# A three-helix minibinder against dihydrofolate reductase

The starting design is a 94-residue minibinder, with an N-terminal loop followed by three helices, set against dihydrofolate reductase from Lactobacillales.

Target sequence: MVSKTMRKVYFYGAISLDGFLARKDDSLQWLFDTELDPDYSIADFEAGIDMVVMGNTTYKETGKILGDRPMFPGKEKIVFSRSQTGSVADGGRYVSGDPAAIVTDLKLTEGKNIWIVGGGAIVTQLVRQDLIDEFWIQIAPILIGRGKRLFEEADYEKRLSLIGIKGIGQLTELHLKRE

Starting design: DDDDDGGGGLSFAVLVYLFQILEDLRRRAADDDDDDDDVNDALLRDAREFMNNLFNYYSEYYDDDDDDSYRFEAFLSFLMSLFARQLRRVRRRR

A model of the two together, with the target as the first chain:
Amino acid sequence: MVSKTMRKVYFYGAISLDGFLARKDDSLQWLFDTELDPDYSIADFEAGIDMVVMGNTTYKETGKILGDRPMFPGKEKIVFSRSQTGSVADGGRYVSGDPAAIVTDLKLTEGKNIWIVGGGAIVTQLVRQDLIDEFWIQIAPILIGRGKRLFEEADYEKRLSLIGIKGIGQLTELHLKRE
Amino acid sequence: DDDDDGGGGLSFAVLVYLFQILEDLRRRAADDDDDDDDVNDALLRDAREFMNNLFNYYSEYYDDDDDDSYRFEAFLSFLMSLFARQLRRVRRRR
């Protein structure tokens, strides 16, 4: 049997060389200063995804940036919040509780794969439980020294297998797989 | 705290949407029917709206004479120039 019925869980995103998603104040100038490859396409990654998972802060701030533009159109949004309940605009729902337990249940549902958008607290909780199957991490060539880490400090050690390396202008993308 | 600490994911959302806009322009540039100026104008207007939303969102973090403010404006200008250039390439094949 080669076809799997369980969804895969992916991380896809950019960090500074020293491991940060953002500065403490969510400033992203370090990323915006990085020269991009305008021919780079995320279409293949996006085509494999029909569900996105994020924290409520990420959801709200992304909504502000998008204005009237639909958020992740055609994909179900799963938004972690302790205070919000019910449906999320443009398809999806709020959830509460342990991210590892919820993602474990999501992997058993029918569909394509799941993208963990962030932030670092959710990603780290899932990494600790071996719940992120593959990573595409774009590294900007900058050290920012402090900020919001993708992989937060905790008591874990996880070896990953390198699948591929790609340049995207000044970004270096690592494709890694859980072992 | 009534929200999980999902902070930091905004950088990916921005990057993803920038690449989505570029992908839409690339698809349009590859379309052999490049006489539809109304569709090309709509794509460029959508890109400008997104760039304006970024500018408005981040403008509260920067003073007018802040180096990061000037760099952010330069980044947006570069992206809009790229978007316009992609659309002009489509138009040259008439």
């Amino acid at each position: 049997m080669v076809s799997k019925t369980m969804r895969k869980v992916y991380f896809y995103g950019a960090i500074s060389l020293d491991g940060f998603l953002a500065r403490k104040d969510d400033s992203l100038q370090w990323l915006f200063d990085t020269e991009l490859d305008p021919d780079y396409s995320i279409a293949d990654f996006e085509a494999g995804i029909d569900m996105v998972v994020m924290g409520n802060t990420t959801y709200k701030e992304t909504g502000k940036i998008l204005g009237d533009r639909p958020m992740f159109p055609g994909k179900e949004k799963i938004v972690f919040s302790r205070s919000q309940t019910g449906s999320v605009a443009d398809g999806g729902r709020y959830v509460s509780g342990d991210p590892a337990a919820i993602v474990t249940d999501l992997k058993l549902t029918e569909g394509k794969n799941i993208w963990i958008v962030g932030g670092g607290a959710i990603v780290t909780q899932l990494v600790r439980q071996d719940l992120i199957d593959e990573f595409w991490i774009q590294i900007a060539p900058i050290l920012i020294g402090r900020g919001k880490r993708l992989f937060e400090e905790a008591d874990y050690e996880k070896r990953l297998s390198l699948i591929g390396i790609k340049g995207i202008g000044q970004l270096t993308e690592l494709h890694l797989k859980r072992e | 705290d009534d929200d999980d600490d999902g902070g930091g994911g905004l950088s990916f959302a921005v990057l993803v949407y920038l690449f989505q806009i570029l992908e839409d322009l690339r698809r349009r540039a590859a379309d052999d029917d490049d006489d539809d100026d109304d569709v090309n104008d709509a794509l460029l207007r959508d890109a400008r709206e997104f760039m304006n939303n970024l500018f408005n969102y981040y403008s509260e973090y920067y003073d007018d004479d802040d180096d990061d403010s000037y760099r952010f404006e330069a980044f947006l200008s570069f992206l809009m120039s790229l978007f316009a250039r992609q659309l002009r390439r489509v138009r040259r094949r008439r």

Helix 1 lies across the target's strands around Gly13 and Trp115 and extends to its Pro38 loop. Helix 2 rests on target Ile65, helix 3 covers target Phe32, and the N-terminal loop reaches target Arg82. All structures and binding outcomes here are computed predictions, and none comes from an assay. Each trial edits the best design so far, called the parent sequence.

## Helix 1 and its flanking helices

Trial 1 combines S11L, F12Y, F72Q and L82R. Binder Ser11 hydrogen-bonds to the target's Leu21 backbone, while binder Phe12, Phe72 and Leu82 touch target Gly13, Phe32 and Pro38, respectively. With these edits introduced, predicted affinity falls sharply. The variant cannot be placed reliably, so its contacts offer no explanation.

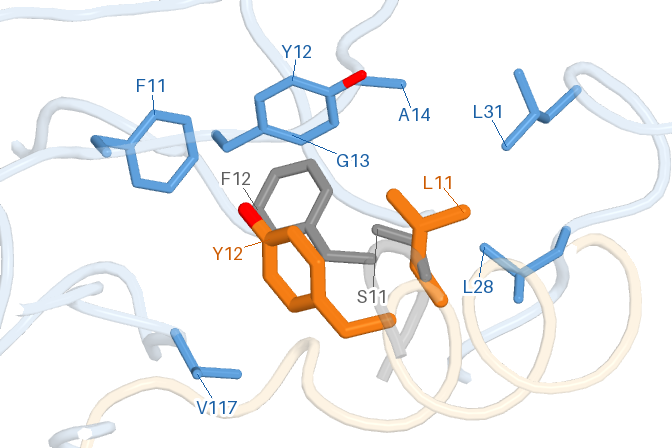
F12Y and S11L near target Gly13, Ala14 and Leu28, with old side chains gray, new ones orange and target residues blue. In every panel, a dashed line is a polar contact in that particular model; the description keeps to bonds found in a majority of the models.

Trial 2 pairs F19I with N53T. Binder Phe19 lies against target Tyr40 and Ile42, and binder Asn53 hydrogen-bonds to the backbone of target Ile65 and Leu66. This variant is predicted to bind worse. Its pose is uncertain, though either smaller side chain might fall short of its partners.

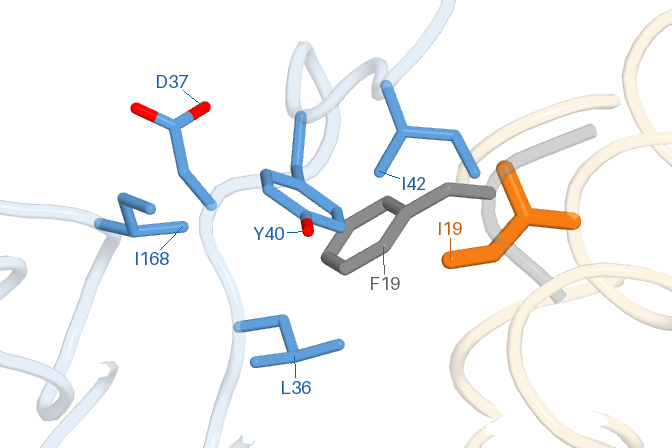
F19I beside target Tyr40, Ile42 and Ile168.

Trial 3 makes D2E, Q20F, F72Y and L82G. Binder Asp2 grazes target Arg82, binder Gln20 hydrogen-bonds to target Glu46, and the other two positions meet target Phe32 and Pro38. The modelled binder appears to bind less tightly. No dependable pose emerges, but phenylalanine cannot replace glutamine's hydrogen bond, which may contribute.

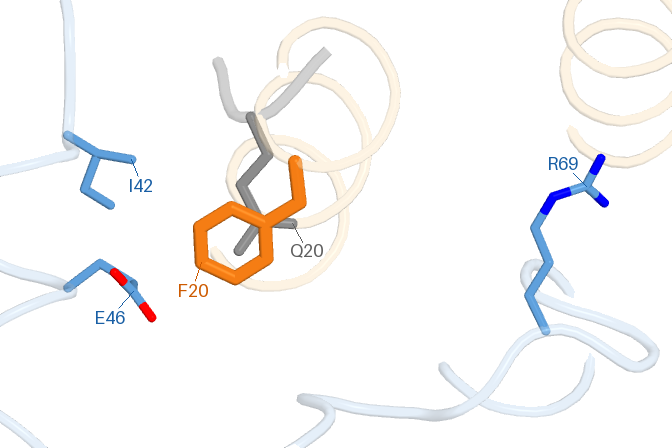
Q20F beside target Ile42, Glu46 and Arg69.

## The N-terminal loop and the helix faces

Trial 4 applies D4I, A13M, L22M and D68E to the still unchanged starting design. Binder Asp4 skims target Thr57 and Arg82, while binder Ala13, Leu22 and Asp68 touch target Thr62, Pro38 and Gln29, respectively. Together the edits tighten predicted binding, and all four enter the parent sequence.

Binder Ile4 now meets target Phe80 and forms a backbone hydrogen bond with target Ile122. Binder Met13 extends to target Met71, Phe72 and Val117, binder Glu68 forms a salt bridge with target Arg23, and binder Met22 stays on target Pro38. Added nonpolar burial and charge pairing plausibly help, but no edit can be credited alone.

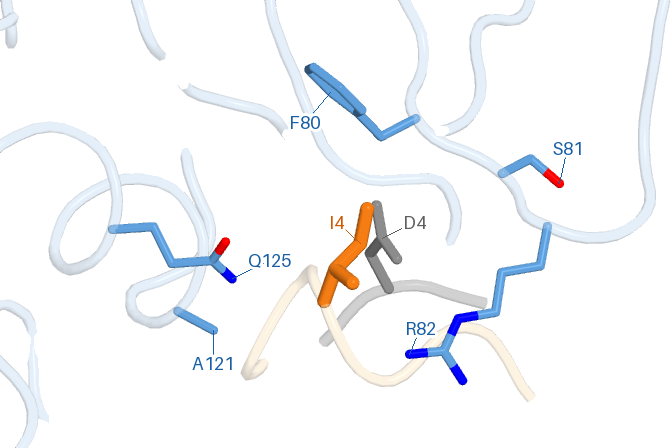
D4I beside target Phe80, Ser81 and Arg82.

Trial 5 makes N53T alone. Binder Asn53 touches target Ile65 and hydrogen-bonds to its backbone. With threonine introduced, computed affinity falls. The packing remains but the hydrogen bond disappears, suggesting that threonine's hydroxyl lies too close to its own backbone to reach across.

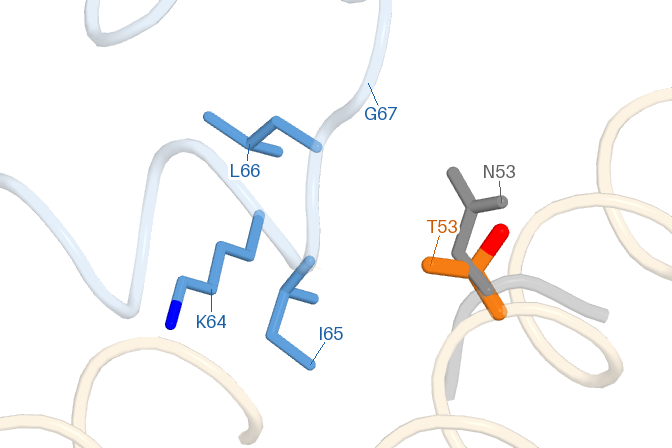
N53T beside target Ile65 and Leu66.

Trial 6 pairs G9N with F12T. Binder Gly9 has only marginal contact with target Thr58, Val117 and Gly119, while binder Phe12 presses against target Tyr12 through Ala14, Trp115 and Gln138. This variant is predicted to bind better and becomes the parent sequence. Binder Asn9 touches target Leu21 and hydrogen-bonds to the target's Thr58 and Val117, and binder Thr12 bonds to the target's Ala14 backbone. Compact polar side chains may suit this region because the target presents backbone groups here.

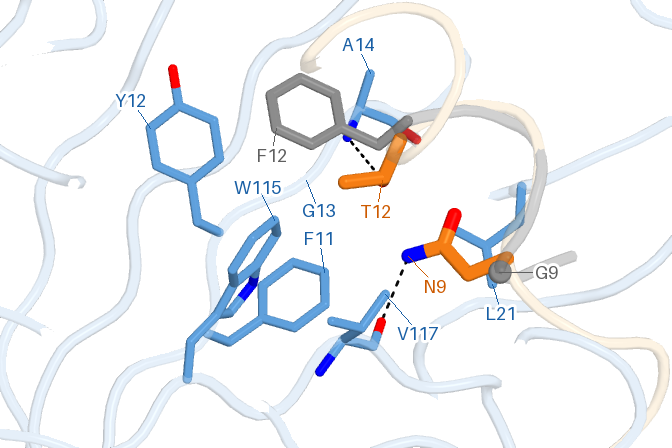
F12T and G9N among target Ala14, Leu21, Trp115 and Val117.

Trial 7 makes I4P, S11G, T12Q and Q20E. Binder Ile4 covers target Phe80 through Arg82, binder Ser11 and Thr12 bond to the target's Ala14 backbone, and binder Gln20 bonds to target Glu46. The modelled binder appears to bind less tightly. Those hydrogen bonds vanish, binder Pro4 retains only target Phe80, and binder Glu20 faces the like charge of target Glu46. Any of these could contribute.

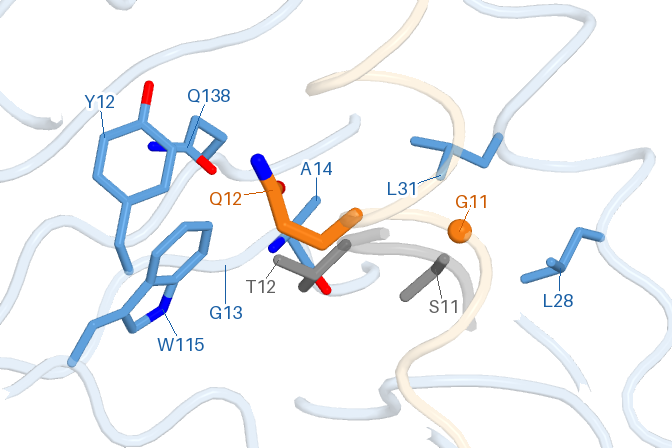
T12Q and S11G near target Gly13, Ala14 and Leu28.

Trial 8 makes G8A, at a glycine that only brushes target Leu21, Thr57, Thr58 and Gly119. Engineered into the parent sequence, the edit tightens predicted binding and is kept. Binder Ala8 settles against target Thr57 and Glu61. Its methyl group probably fills a small gap and may also restrain the flexible loop.

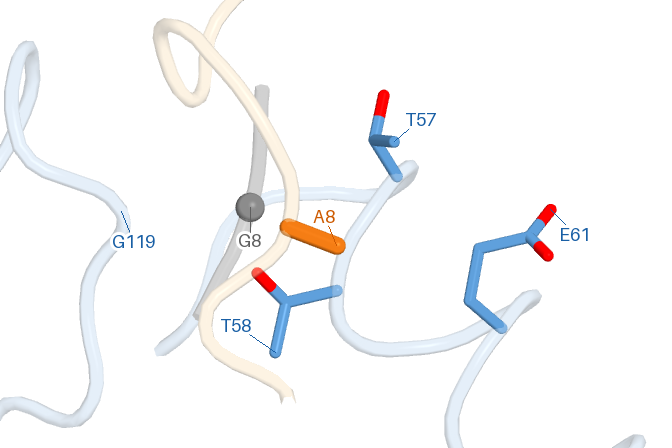
G8A beside target Thr57, Thr58 and Glu61.

## Helix contacts around the site

Trial 9 makes R26Q. Binder Arg26 lies along target Asp39 and hydrogen-bonds to the backbone of target Pro38 and Tyr40. With glutamine introduced, predicted affinity falls. Only a faint contact with target Asp39 survives, so arginine's reach and positive charge probably suit this acidic loop.

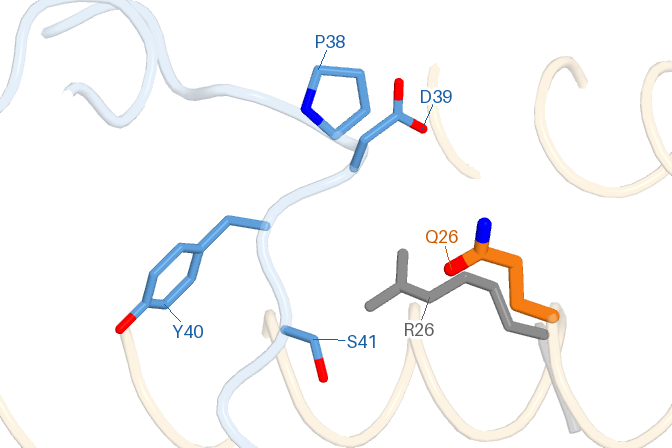
R26Q beside target Pro38, Asp39 and Tyr40.

Trial 10 pairs Y57V with Y61R. Binder Tyr57 hydrogen-bonds to target Glu61, and binder Tyr61 lies across target Asp25 through Ser27, bonding to the backbone. This variant is predicted to bind far worse. Binder Val57 keeps only target Lys64 and Ile65, while binder Arg61 leaves the loop to pair with target Glu61. The new salt bridge apparently cannot replace the tyrosines' broad surfaces and hydrogen bonds.

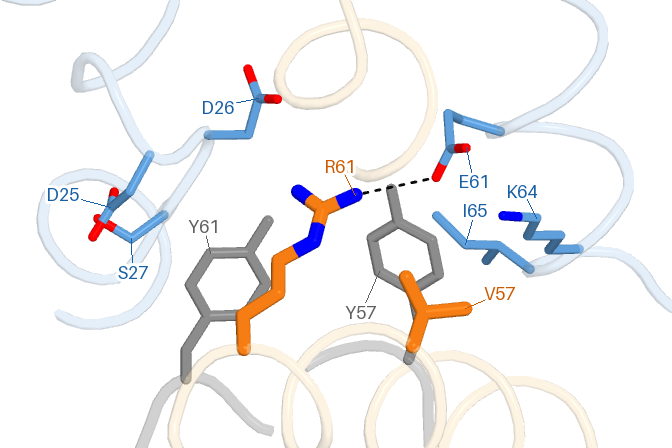
Y57V and Y61R near target Asp25, Glu61 and Ile65.

Trial 11 combines L15N, Y62F, R71A and R89E. Binder Leu15 touches target Leu36 and Leu171, binder Tyr62 hydrogen-bonds to target Gln29, and binder Arg71 pairs with target Asp33. Binder Arg89 has no lasting partner. The modelled binder appears to bind much less tightly. Binder Asn15 hardly reaches the target, and the other new residues make no consistent contact. The nonpolar and polar losses probably add up.

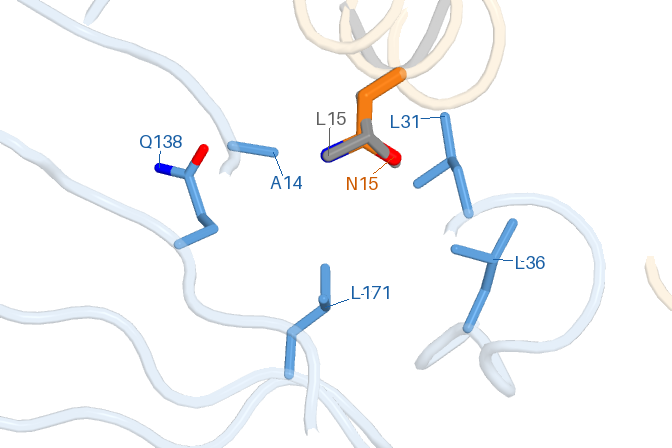
L15N among target Leu31, Leu36 and Leu171.

Trial 12 makes L10Y, Y17E, Y61F and F75Y. Binder Leu10 touches target Glu61, Thr62 and Ile65, and binder Tyr17 bonds to the target's Phe72 backbone. Binder Tyr61 and Phe75 meet target Asp25 and Phe32, respectively. Together the edits greatly loosen predicted binding. Binder Tyr10 loses target Thr62, and positions 17 and 61 lose their hydrogen bonds to target backbone. These losses may outweigh a new salt bridge between binder Glu17 and target Arg69.

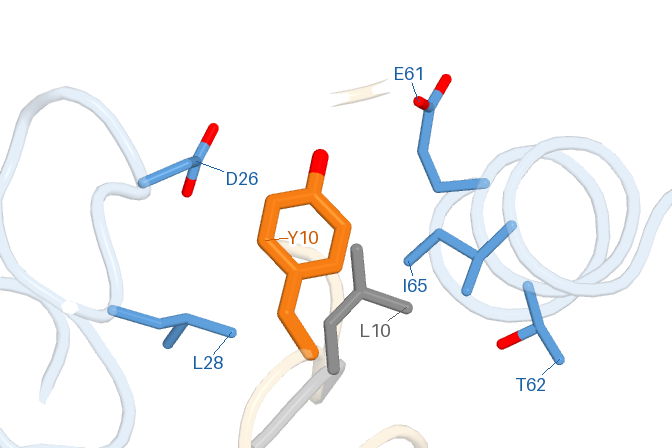
L10Y among target Asp26, Leu28, Glu61 and Ile65.

Trial 13 makes L10I, replacing the same leucine against target Glu61, Thr62 and Ile65. With isoleucine introduced, computed affinity falls. Of those partners, only target Glu61 remains. The two side chains are equal in size, so shape is the likely cause: isoleucine branches nearer the backbone.

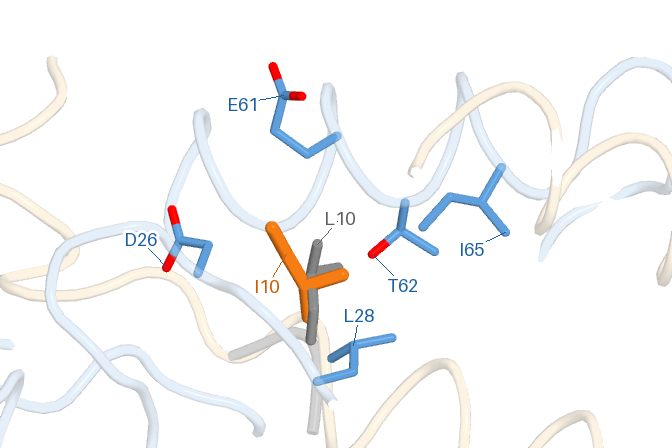
L10I beside target Glu61, Thr62 and Ile65.

Trial 14 combines Q20H, I21Y, N53Q and Y61N. Binder Gln20, Asn53 and Tyr61 hydrogen-bond to target Glu46, Ile65 and Asp25, respectively, and binder Ile21 grazes target Arg69. This variant is predicted to bind far worse. Binder His20 and Gln53 preserve their bonds, and binder Tyr21 and Gln53 add bonds to target Arg69, but binder Asn61 disengages. Losing that tyrosine is a plausible cause, although it is not isolated.

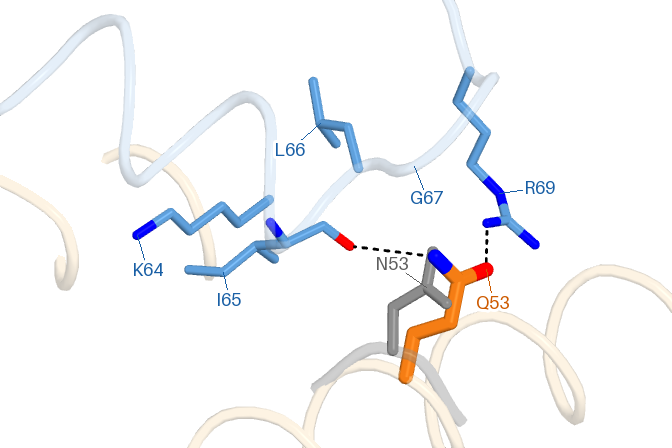
N53Q beside target Ile65, Leu66 and Arg69.

## The glycine-rich pocket and adjoining strands

Trial 15 makes D5E, N9D, R71T and R89K. Binder Asp5 hydrogen-bonds around target Gly55, Thr58 and Gly120, and binder Asn9 bonds to the target's Val117 backbone. Binder Arg71 pairs with target Asp33, while binder Arg89 lacks a regular contact. The modelled binder appears to bind less tightly. Binder Glu5 stays well bonded and binder Lys89 pairs with target Asp39, but the bond to target Val117 and the bridge to target Asp33 disappear. Aspartate lacks asparagine's donor group, which may explain part of the decline.

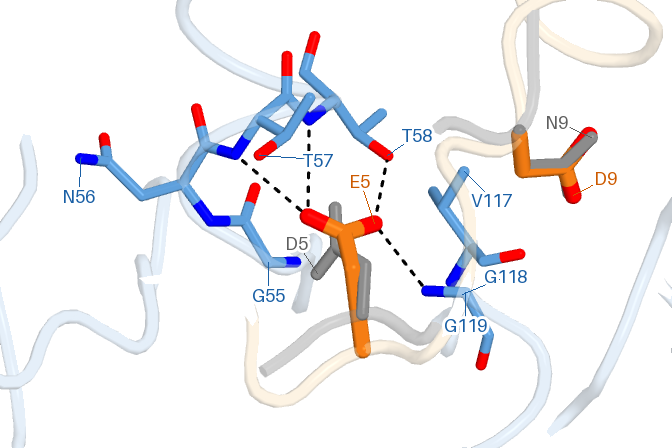
D5E and N9D near target Gly55, Thr58 and Val117.

Trial 16 makes T12D. Binder Thr12 touches target Gly13 and bonds to the target's Ala14 backbone. Engineered into the parent sequence, the edit greatly loosens predicted binding. Aspartate keeps both contacts and adds target Phe11, so the local contacts do not explain the drop. Burying a negative charge may be the cost.

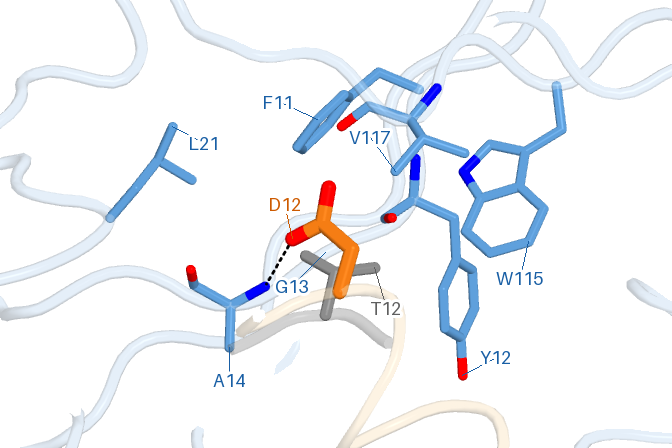
T12D beside target Phe11, Gly13 and Ala14.

Trial 17 combines D5W, L54A, E68D and F75R. Binder Asp5 bonds to target Gly55, Thr57 and Thr58, while binder Leu54, Glu68 and Phe75 meet target Ile65, Arg23 and Phe32, respectively. With these edits introduced, predicted affinity falls sharply. Binder Trp5 gives up those bonds and takes over target Phe80 and Ile122 from binder Ile4. Binder Ala54 and Asp68 lose their former partners, though binder Arg75 gains hydrogen bonds to target backbone. Crowding in the loop may be one of several causes.

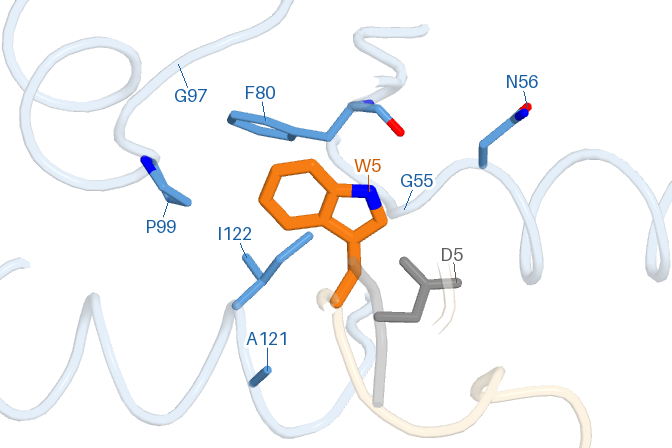
D5W among target Gly55, Phe80, Pro99 and Ile122.

## The whole interface

The best design comes from trial 8 and carries D4I, G8A, G9N, F12T, A13M, L22M and D68E. It is predicted to bind far better than the start, and its interface is modelled with confidence.

Final sequence: DDDIDGGANLSTMVLVYLFQIMEDLRRRAADDDDDDDDVNDALLRDAREFMNNLFNYYSEYYDDDDDESYRFEAFLSFLMSLFARQLRRVRRRR

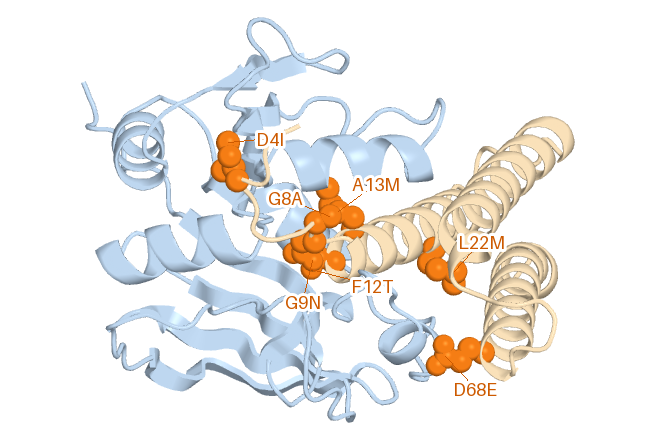
The final complex, with the target pale blue, the binder pale orange and side chains that differ from the start as orange spheres.

The predictions favor a binder that combines fitted nonpolar side chains with hydrogen bonds to target backbone. Single edits give the clearest evidence: alanine over glycine at binder position 8, leucine over isoleucine at 10, neutral threonine over aspartate at 12, arginine over glutamine at 26, and asparagine over threonine at 53.

Grouped edits give less certain support to the binder's nonpolar Ile4, Met13, Leu15 and Phe19, its hydrogen-bonding Asp5, Asn9, Ser11 and Gln20, its tyrosines at 17, 57, 61 and 62, and the salt bridges from its Glu68 and Arg71. The predictions argue against placing an acid beside target Gly13 and Ala14, and probably beside target Glu46. They also disfavor shortening side chains so that they no longer reach target backbone, or trading a well-seated tyrosine for a new salt bridge.